# Fitting a nanobody around a tryptophan

A tryptophan sits on a helix of the DUF3263 domain-containing protein from Gordonia, with a methionine beside it and a run of arginines just before it. That mix of aromatic, oily and charged side chains, along with a nearby loop, was the target site for a 117-residue nanobody. All structures and binding effects described here came from computation rather than measurement.

Target sequence: MAINSKQQEMLQFETSWYSLGGGSSRQIIEQFGLSDRDFFSEVDRLVDTDPPEALSRAELRRMREVIRRRLWMAR

Starting nanobody: QLQLVESGGGLVQAGGSMRLSCAASGSISGYVMGWHRQAPGKQRELVAAIRDGSTFYDDSVKGRFTISRDNTKNTVYLQMNSLKVEDTAVYYCARLDEDDPGIFDYWGQGTQVTVSS

This is the structural model for those sequences.
Amino acid sequence: MAINSKQQEMLQFETSWYSLGGGSSRQIIEQFGLSDRDFFSEVDRLVDTDPPEALSRAELRRMREVIRRRLWMAR
Amino acid sequence: QLQLVESGGGLVQAGGSMRLSCAASGSISGYVMGWHRQAPGKQRELVAAIRDGSTFYDDSVKGRFTISRDNTKNTVYLQMNSLKVEDTAVYYCARLDEDDPGIFDYWGQGTQVTVSS
């Protein structure tokens, strides 16, 4: 299933930022208009269904760990 | 200005245990505190975090590491058991920013942990 352009931007953003902590909440609000909870919930789902082709399995594991941490912090 | 000072690092054989301490110069009550590590040639990564009543662990350390805090002593601990060579890194204590959970706003100078095979 193809993802839309906003979803592609969200995946690209997180691909660029996961190694640095996942991106600041301010950046996420400014670029996407989303809370951390909504942003990371959607990226978590997208990584499961449409994993970025450019990332290795080890990189995807690291990205998922960062997403999980950010969801834990968003509580 | 909050200051964080780590201690307890050193050399340990694989399979061994070590406890790190992070002494804060002021109150840490109500803050999320974290331990990060940076291995040679790698980016710094979160290892464990603690908030009121809950903890978070990276999958690579679950079951082996335990984060804890003593708010009366303004101290955070990391108990590390079953250590592996890949746990070798400089370990940093940090406090999460109140306003942005993507940012840790105070960092210690770090303590070296070296795990020999």

Residues are numbered sequentially along each chain, not by an antibody scheme. Each mutant was built on and compared with the working design, the best sequence up to that point.

## The tryptophan and the serine pair

Think of V32→E, in the nanobody's first binding loop (CDR1), as a predicted downgrade to binding. The valine had rested against the target's tryptophan, W72, whereas the glutamate mutant could not be placed reliably. Burying a charge against that ring was probably costly.

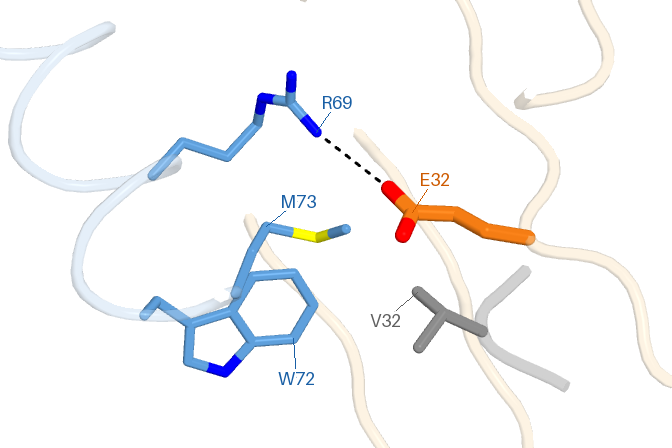
V32→E near target R69, W72 and M73, with the old side chain in gray, the new one in orange and target residues in blue. Here and below, any dashes link polar atoms that lie close in one sampled model; the text counts only contacts that most of the models share.

D100→K, placed in CDR3 of the working design, shifted predicted binding unfavorably. The aspartate had lain against target S24 and S25, hydrogen bonding to both the backbone and side chain of S25. No dependable complex emerged with lysine, perhaps because its longer, positive side chain cannot accept hydrogen bonds.

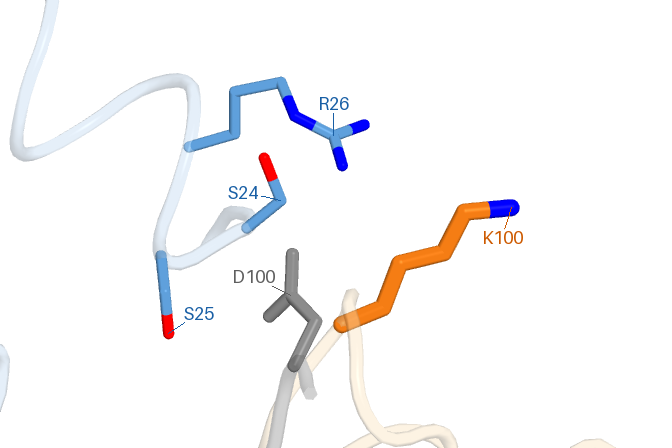
D100→K beside target S24, S25 and R26.

After F56→A in CDR2, with P101→N and G102→Q in CDR3, the nanobody was expected to hold on more loosely. F56 had covered target R68, R69 and W72, P101 had touched M73, and G102 had grazed G23 and R70. Alanine gave up a broad aromatic surface, but with three changes and an uncertain structure, none could be blamed alone.

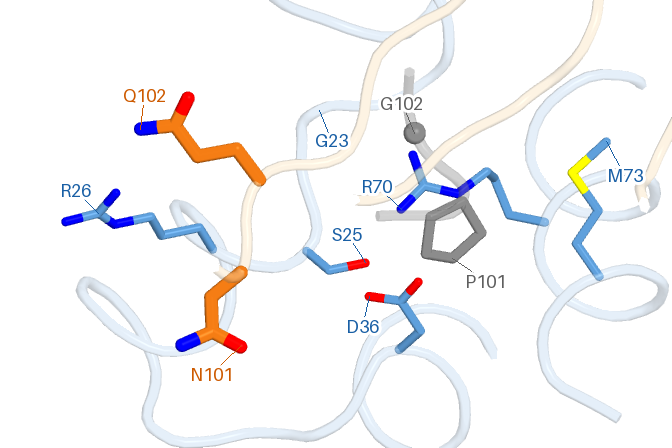
P101→N and G102→Q, overlaid on the earlier pose, near target G23, S25, R70 and M73.

With G53→D in CDR2 under evaluation, the result was a looser predicted binder whose position on the target was unclear. The glycine had made no lasting contact, so contacts did not explain the loss. The loop may have needed glycine's backbone freedom.

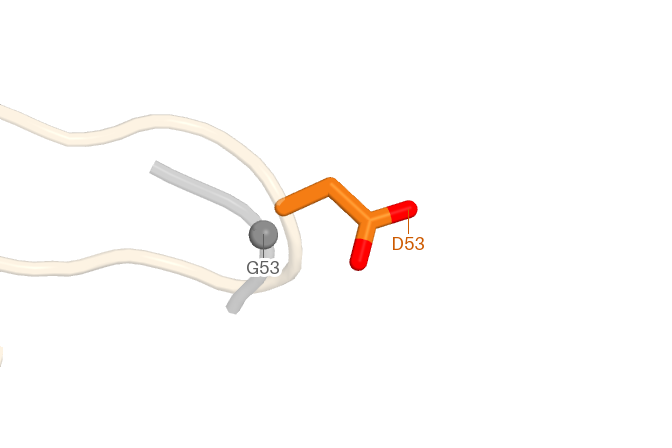
G53→D, with no target residue close enough to draw.

Predicted affinity for the R51→I mutant went down. This CDR2 arginine had leaned on target W72 and hydrogen bonded to the backbone of M73. The mutant found no convincing fit, possibly because isoleucine lacks arginine's reach and polar tip.

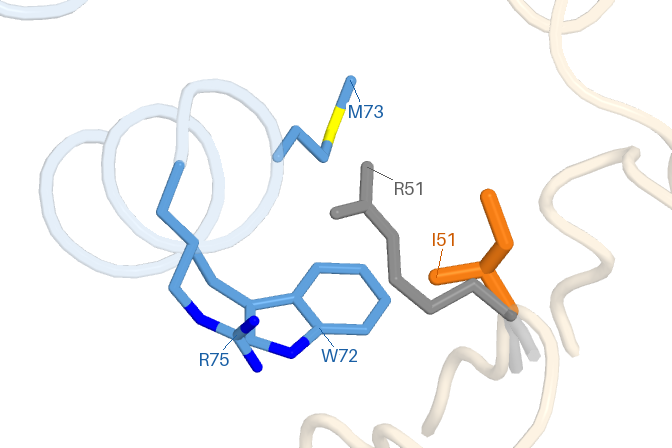
R51→I near target W72, M73 and R75.

In the presence of S54→A, D100→Y and P101→D, modelled binding appeared diminished. The changes removed a CDR2 hydroxyl bonded to target W72, the carboxylate at S25 and the proline ring against M73. Any of these could have mattered, and the new complex was too uncertain to tell them apart.

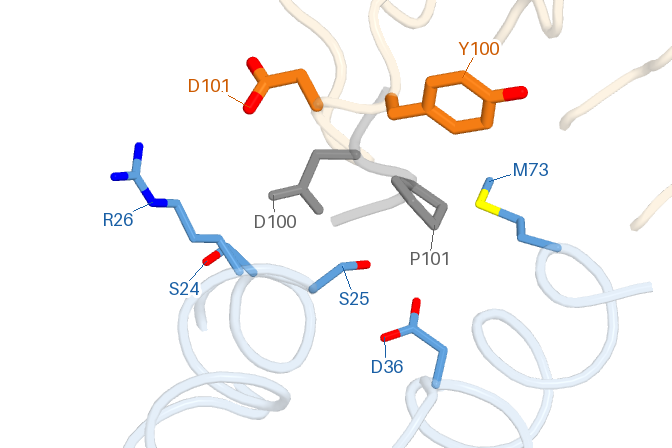
P101→D and D100→Y, overlaid on the earlier pose, near target S24, S25, D36 and M73.

Together, A49→M, R51→W and F56→W amounted to a predicted downgrade. All three original CDR2 side chains had touched target W72, and all three replacements were bulkier. Crowding around the ring was a plausible cause, though no trustworthy structure confirmed it.

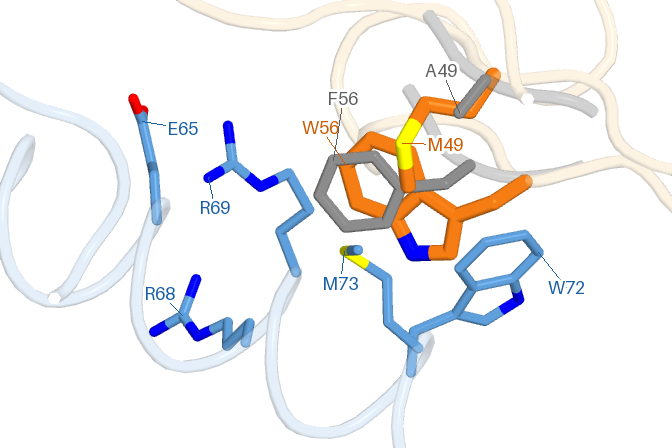
F56→W and A49→M near target R68, R69, W72 and M73.

## CDR3 and the methionine

D100→S, P101→Y and G102→K, when placed in the working design, moved computed binding in the unfavorable direction and left the docking unresolved. This stretch had spanned target S24, S25 and M73. Losing the aspartate or putting a lysine near target R70 might have hurt, but the effects were inseparable. The starting sequence remained the working design.

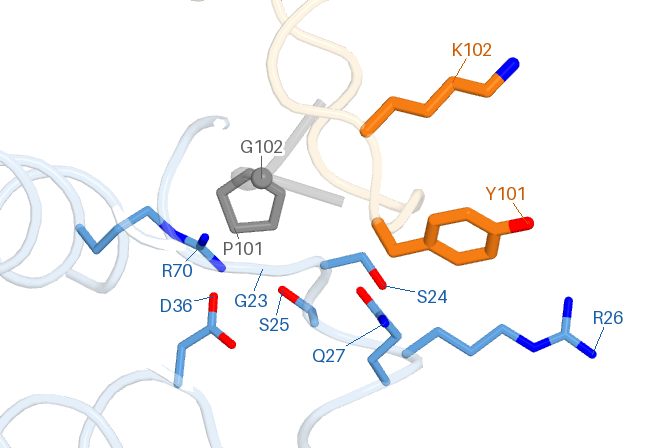
P101→Y and G102→K, overlaid on the earlier pose, near target G23, S25, D36 and R70.

After P101→Y alone, the nanobody was predicted to hold the target more tightly. Tyrosine kept proline's contact with target M73 and reached A74, while its backbone gained a hydrogen bond to S25. Proline restricts the backbone and has no amide hydrogen, so its removal may have mattered as much as the new ring. The change was carried forward, and it showed that a losing combination can hide a useful substitution.

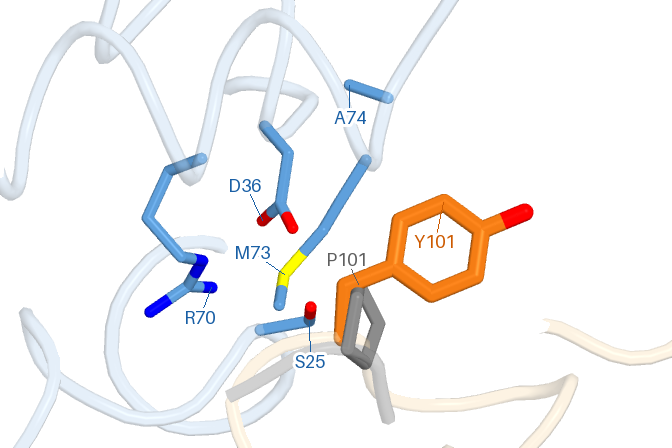
P101→Y near target S25, M73 and A74.

Evaluating A49→L, R51→I and G102→W gave a far looser predicted binder, with no settled placement. A49 and R51 had both pressed on target W72, with R51 also bonding to the backbones of M73 and R75. G102 had only skimmed the target's G23 to S25 stretch and R70. R51→I had already hurt alone, and the added bulk elsewhere may have compounded it.

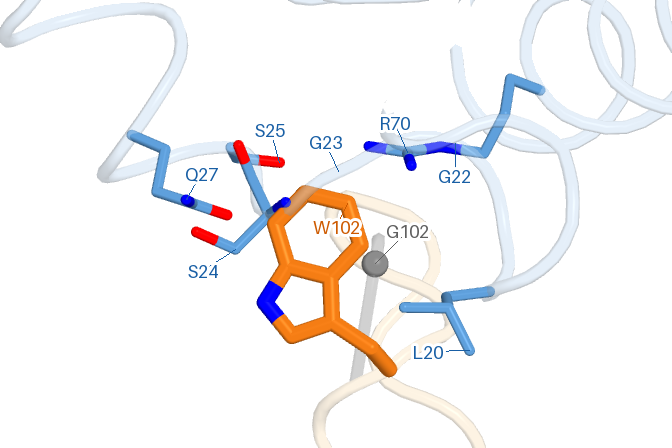
G102→W, overlaid on the earlier pose, near target G23, S24, S25 and R70.

Predicted affinity for the G102→I mutant fell sharply, and no clear bound arrangement remained. Glycine's light contact with target G23, S24, S25 and R70 evidently did not mean there was a pocket to fill. More likely, the loop passed too close for a side chain or needed a bend that glycine makes easily.

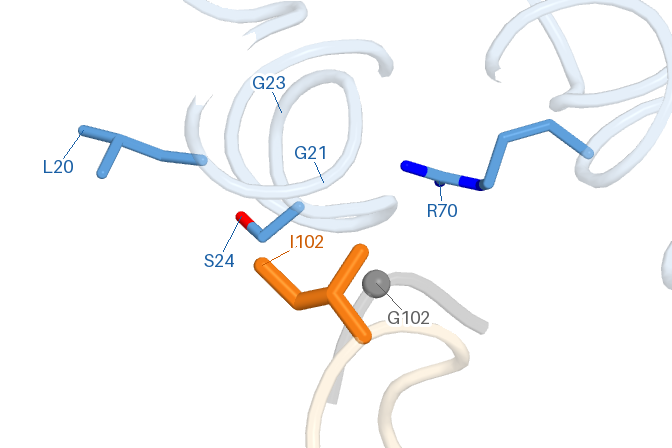
G102→I near target L20, G23, S24 and R70.

## CDR2 along the helix

In the presence of S54→R, computed binding appeared essentially unaffected. Serine had hydrogen bonded to target W72 and R75. Arginine lay against W72 and bonded to its backbone, but brought a positive charge near R75. Meanwhile, the nanobody's R51 lost its packing with W72 and its bond to the M73 backbone. Gains and losses seemed to cancel, and the change was not kept.

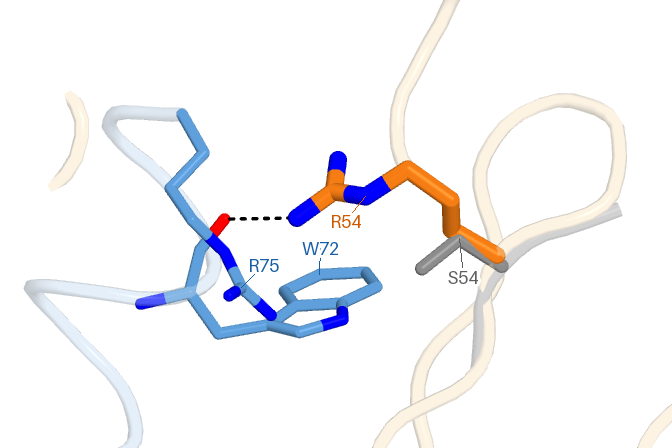
S54→R beside target W72 and R75.

Think of T55→I, F56→Y and D58→T as a neutral set for predicted binding. Tyrosine covered target R68, R69 and W72 as phenylalanine had. Position 55 lost a backbone hydrogen bond to W72, while position 58 gave up both a salt bridge to target R62 and a like-charge encounter with E65, possibly offsetting effects. The working design stayed as it was.

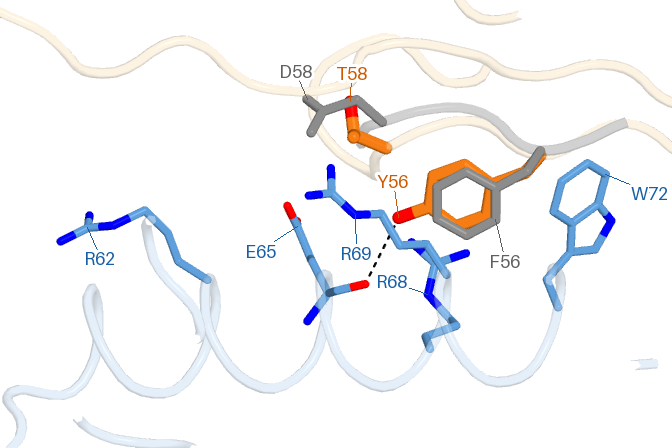
F56→Y and D58→T near target R62, E65, R68, R69 and W72.

## Both flanks of the tryptophan and methionine

Y101→S, placed in the working design, left predicted binding about where it was and was not adopted. Serine kept the backbone hydrogen bond to target S25 and the contact with M73, trading A74 for a hydrogen bond to D36. In this setting, the aromatic ring seemed dispensable.

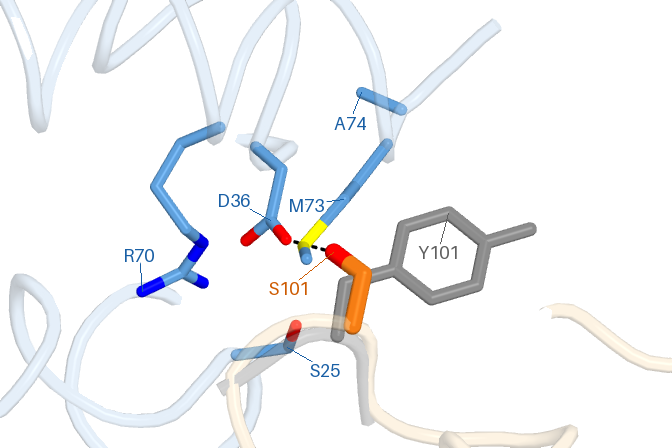
Y101→S near target S25, D36, M73 and A74.

After S54→R, L96→E and E98→R, the nanobody was predicted to hold on far more tightly, and all three were carried forward. In CDR3, E96 preserved leucine's contact with target M73 and added a salt bridge to R69, while R98 made no steady contact. R54 again lay against W72 and bonded to its backbone, now without the close approach to R75.

Other nanobody residues adjusted. V32 gained contact with target M73, D58 packed against E65, R51 came off W72, and D100 moved a hydrogen bond from S25 to S24 while losing its packing there. Since S54→R alone had been neutral, the salt bridge was an attractive explanation: glutamate offers a short hydrocarbon stem to methionine and a negative tip to arginine. Neither L96→E nor E98→R was tested alone, however, so the credit belonged to the combination.

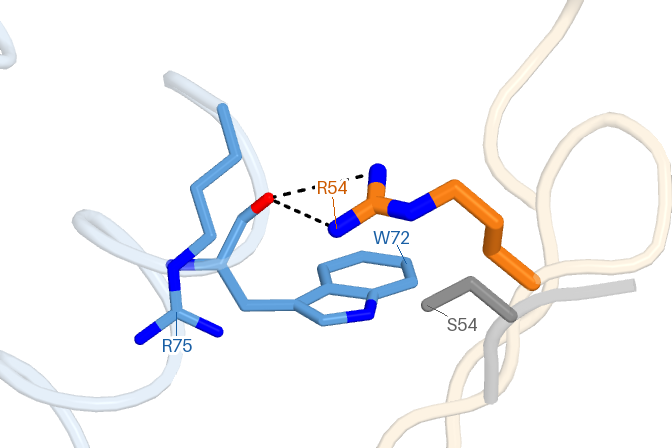
S54→R beside target W72 and R75.

When Y101→S was evaluated on this working design, the result was a far looser predicted binder. Tyrosine had been resting on target M73, with its backbone hydrogen bonded to S25 and R70, and the serine mutant could not be positioned with any certainty. The same change had been neutral earlier. Perhaps the adjusted loop now relied on the ring for support, although the contacts did not establish why.

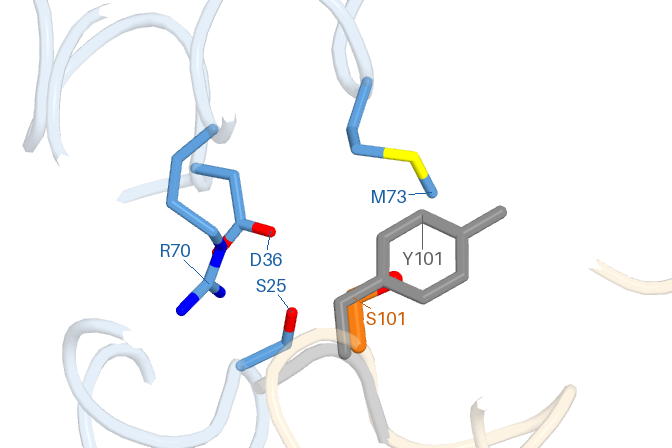
Y101→S near target S25, D36, R70 and M73.

## The whole interface

The best design overall carried S54→R, L96→E, E98→R and P101→Y. Its predicted binding was far better than that of the starting nanobody, and its interface was modelled with confidence.

Final nanobody: QLQLVESGGGLVQAGGSMRLSCAASGSISGYVMGWHRQAPGKQRELVAAIRDGRTFYDDSVKGRFTISRDNTKNTVYLQMNSLKVEDTAVYYCAREDRDDYGIFDYWGQGTQVTVSS

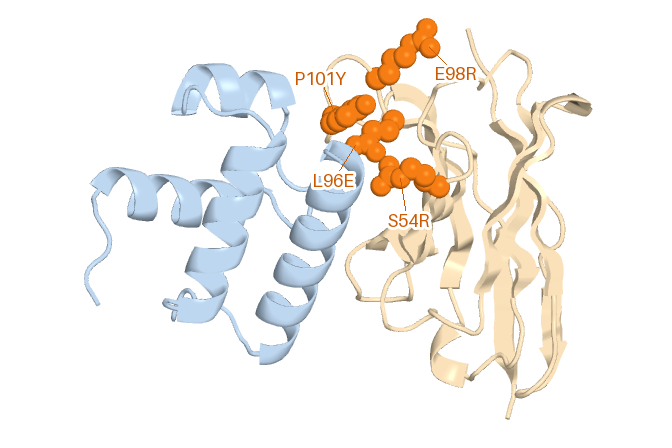
The final complex, with the target in pale blue, the nanobody in pale orange and side chains that differ from the start as orange spheres.

The predictions favored a binder that surrounded target W72 with compact nonpolar side chains at 32 and 49 and an aromatic ring at 56, either phenylalanine or apparently tyrosine. Arginines at 51 and 54 reached the target's backbone, though serine had served about as well at 54 in the single comparison. Acidic residues met the target's arginines, with E45 and D58 at R62, D59 at R68, and E96 at R69. In CDR3, the favored pattern was aspartate at 100 to bond with the target's S24 to R26 stretch, tyrosine at 101 against M73, and glycine at 102.

The predictions argued against a negative charge at 32, isoleucine at 51, lysine at 100, enlarging several side chains around W72 at once, and replacing the glycines at 53 and 102. They also disfavored trimming Y101 to serine once R54, E96 and R98 were in place.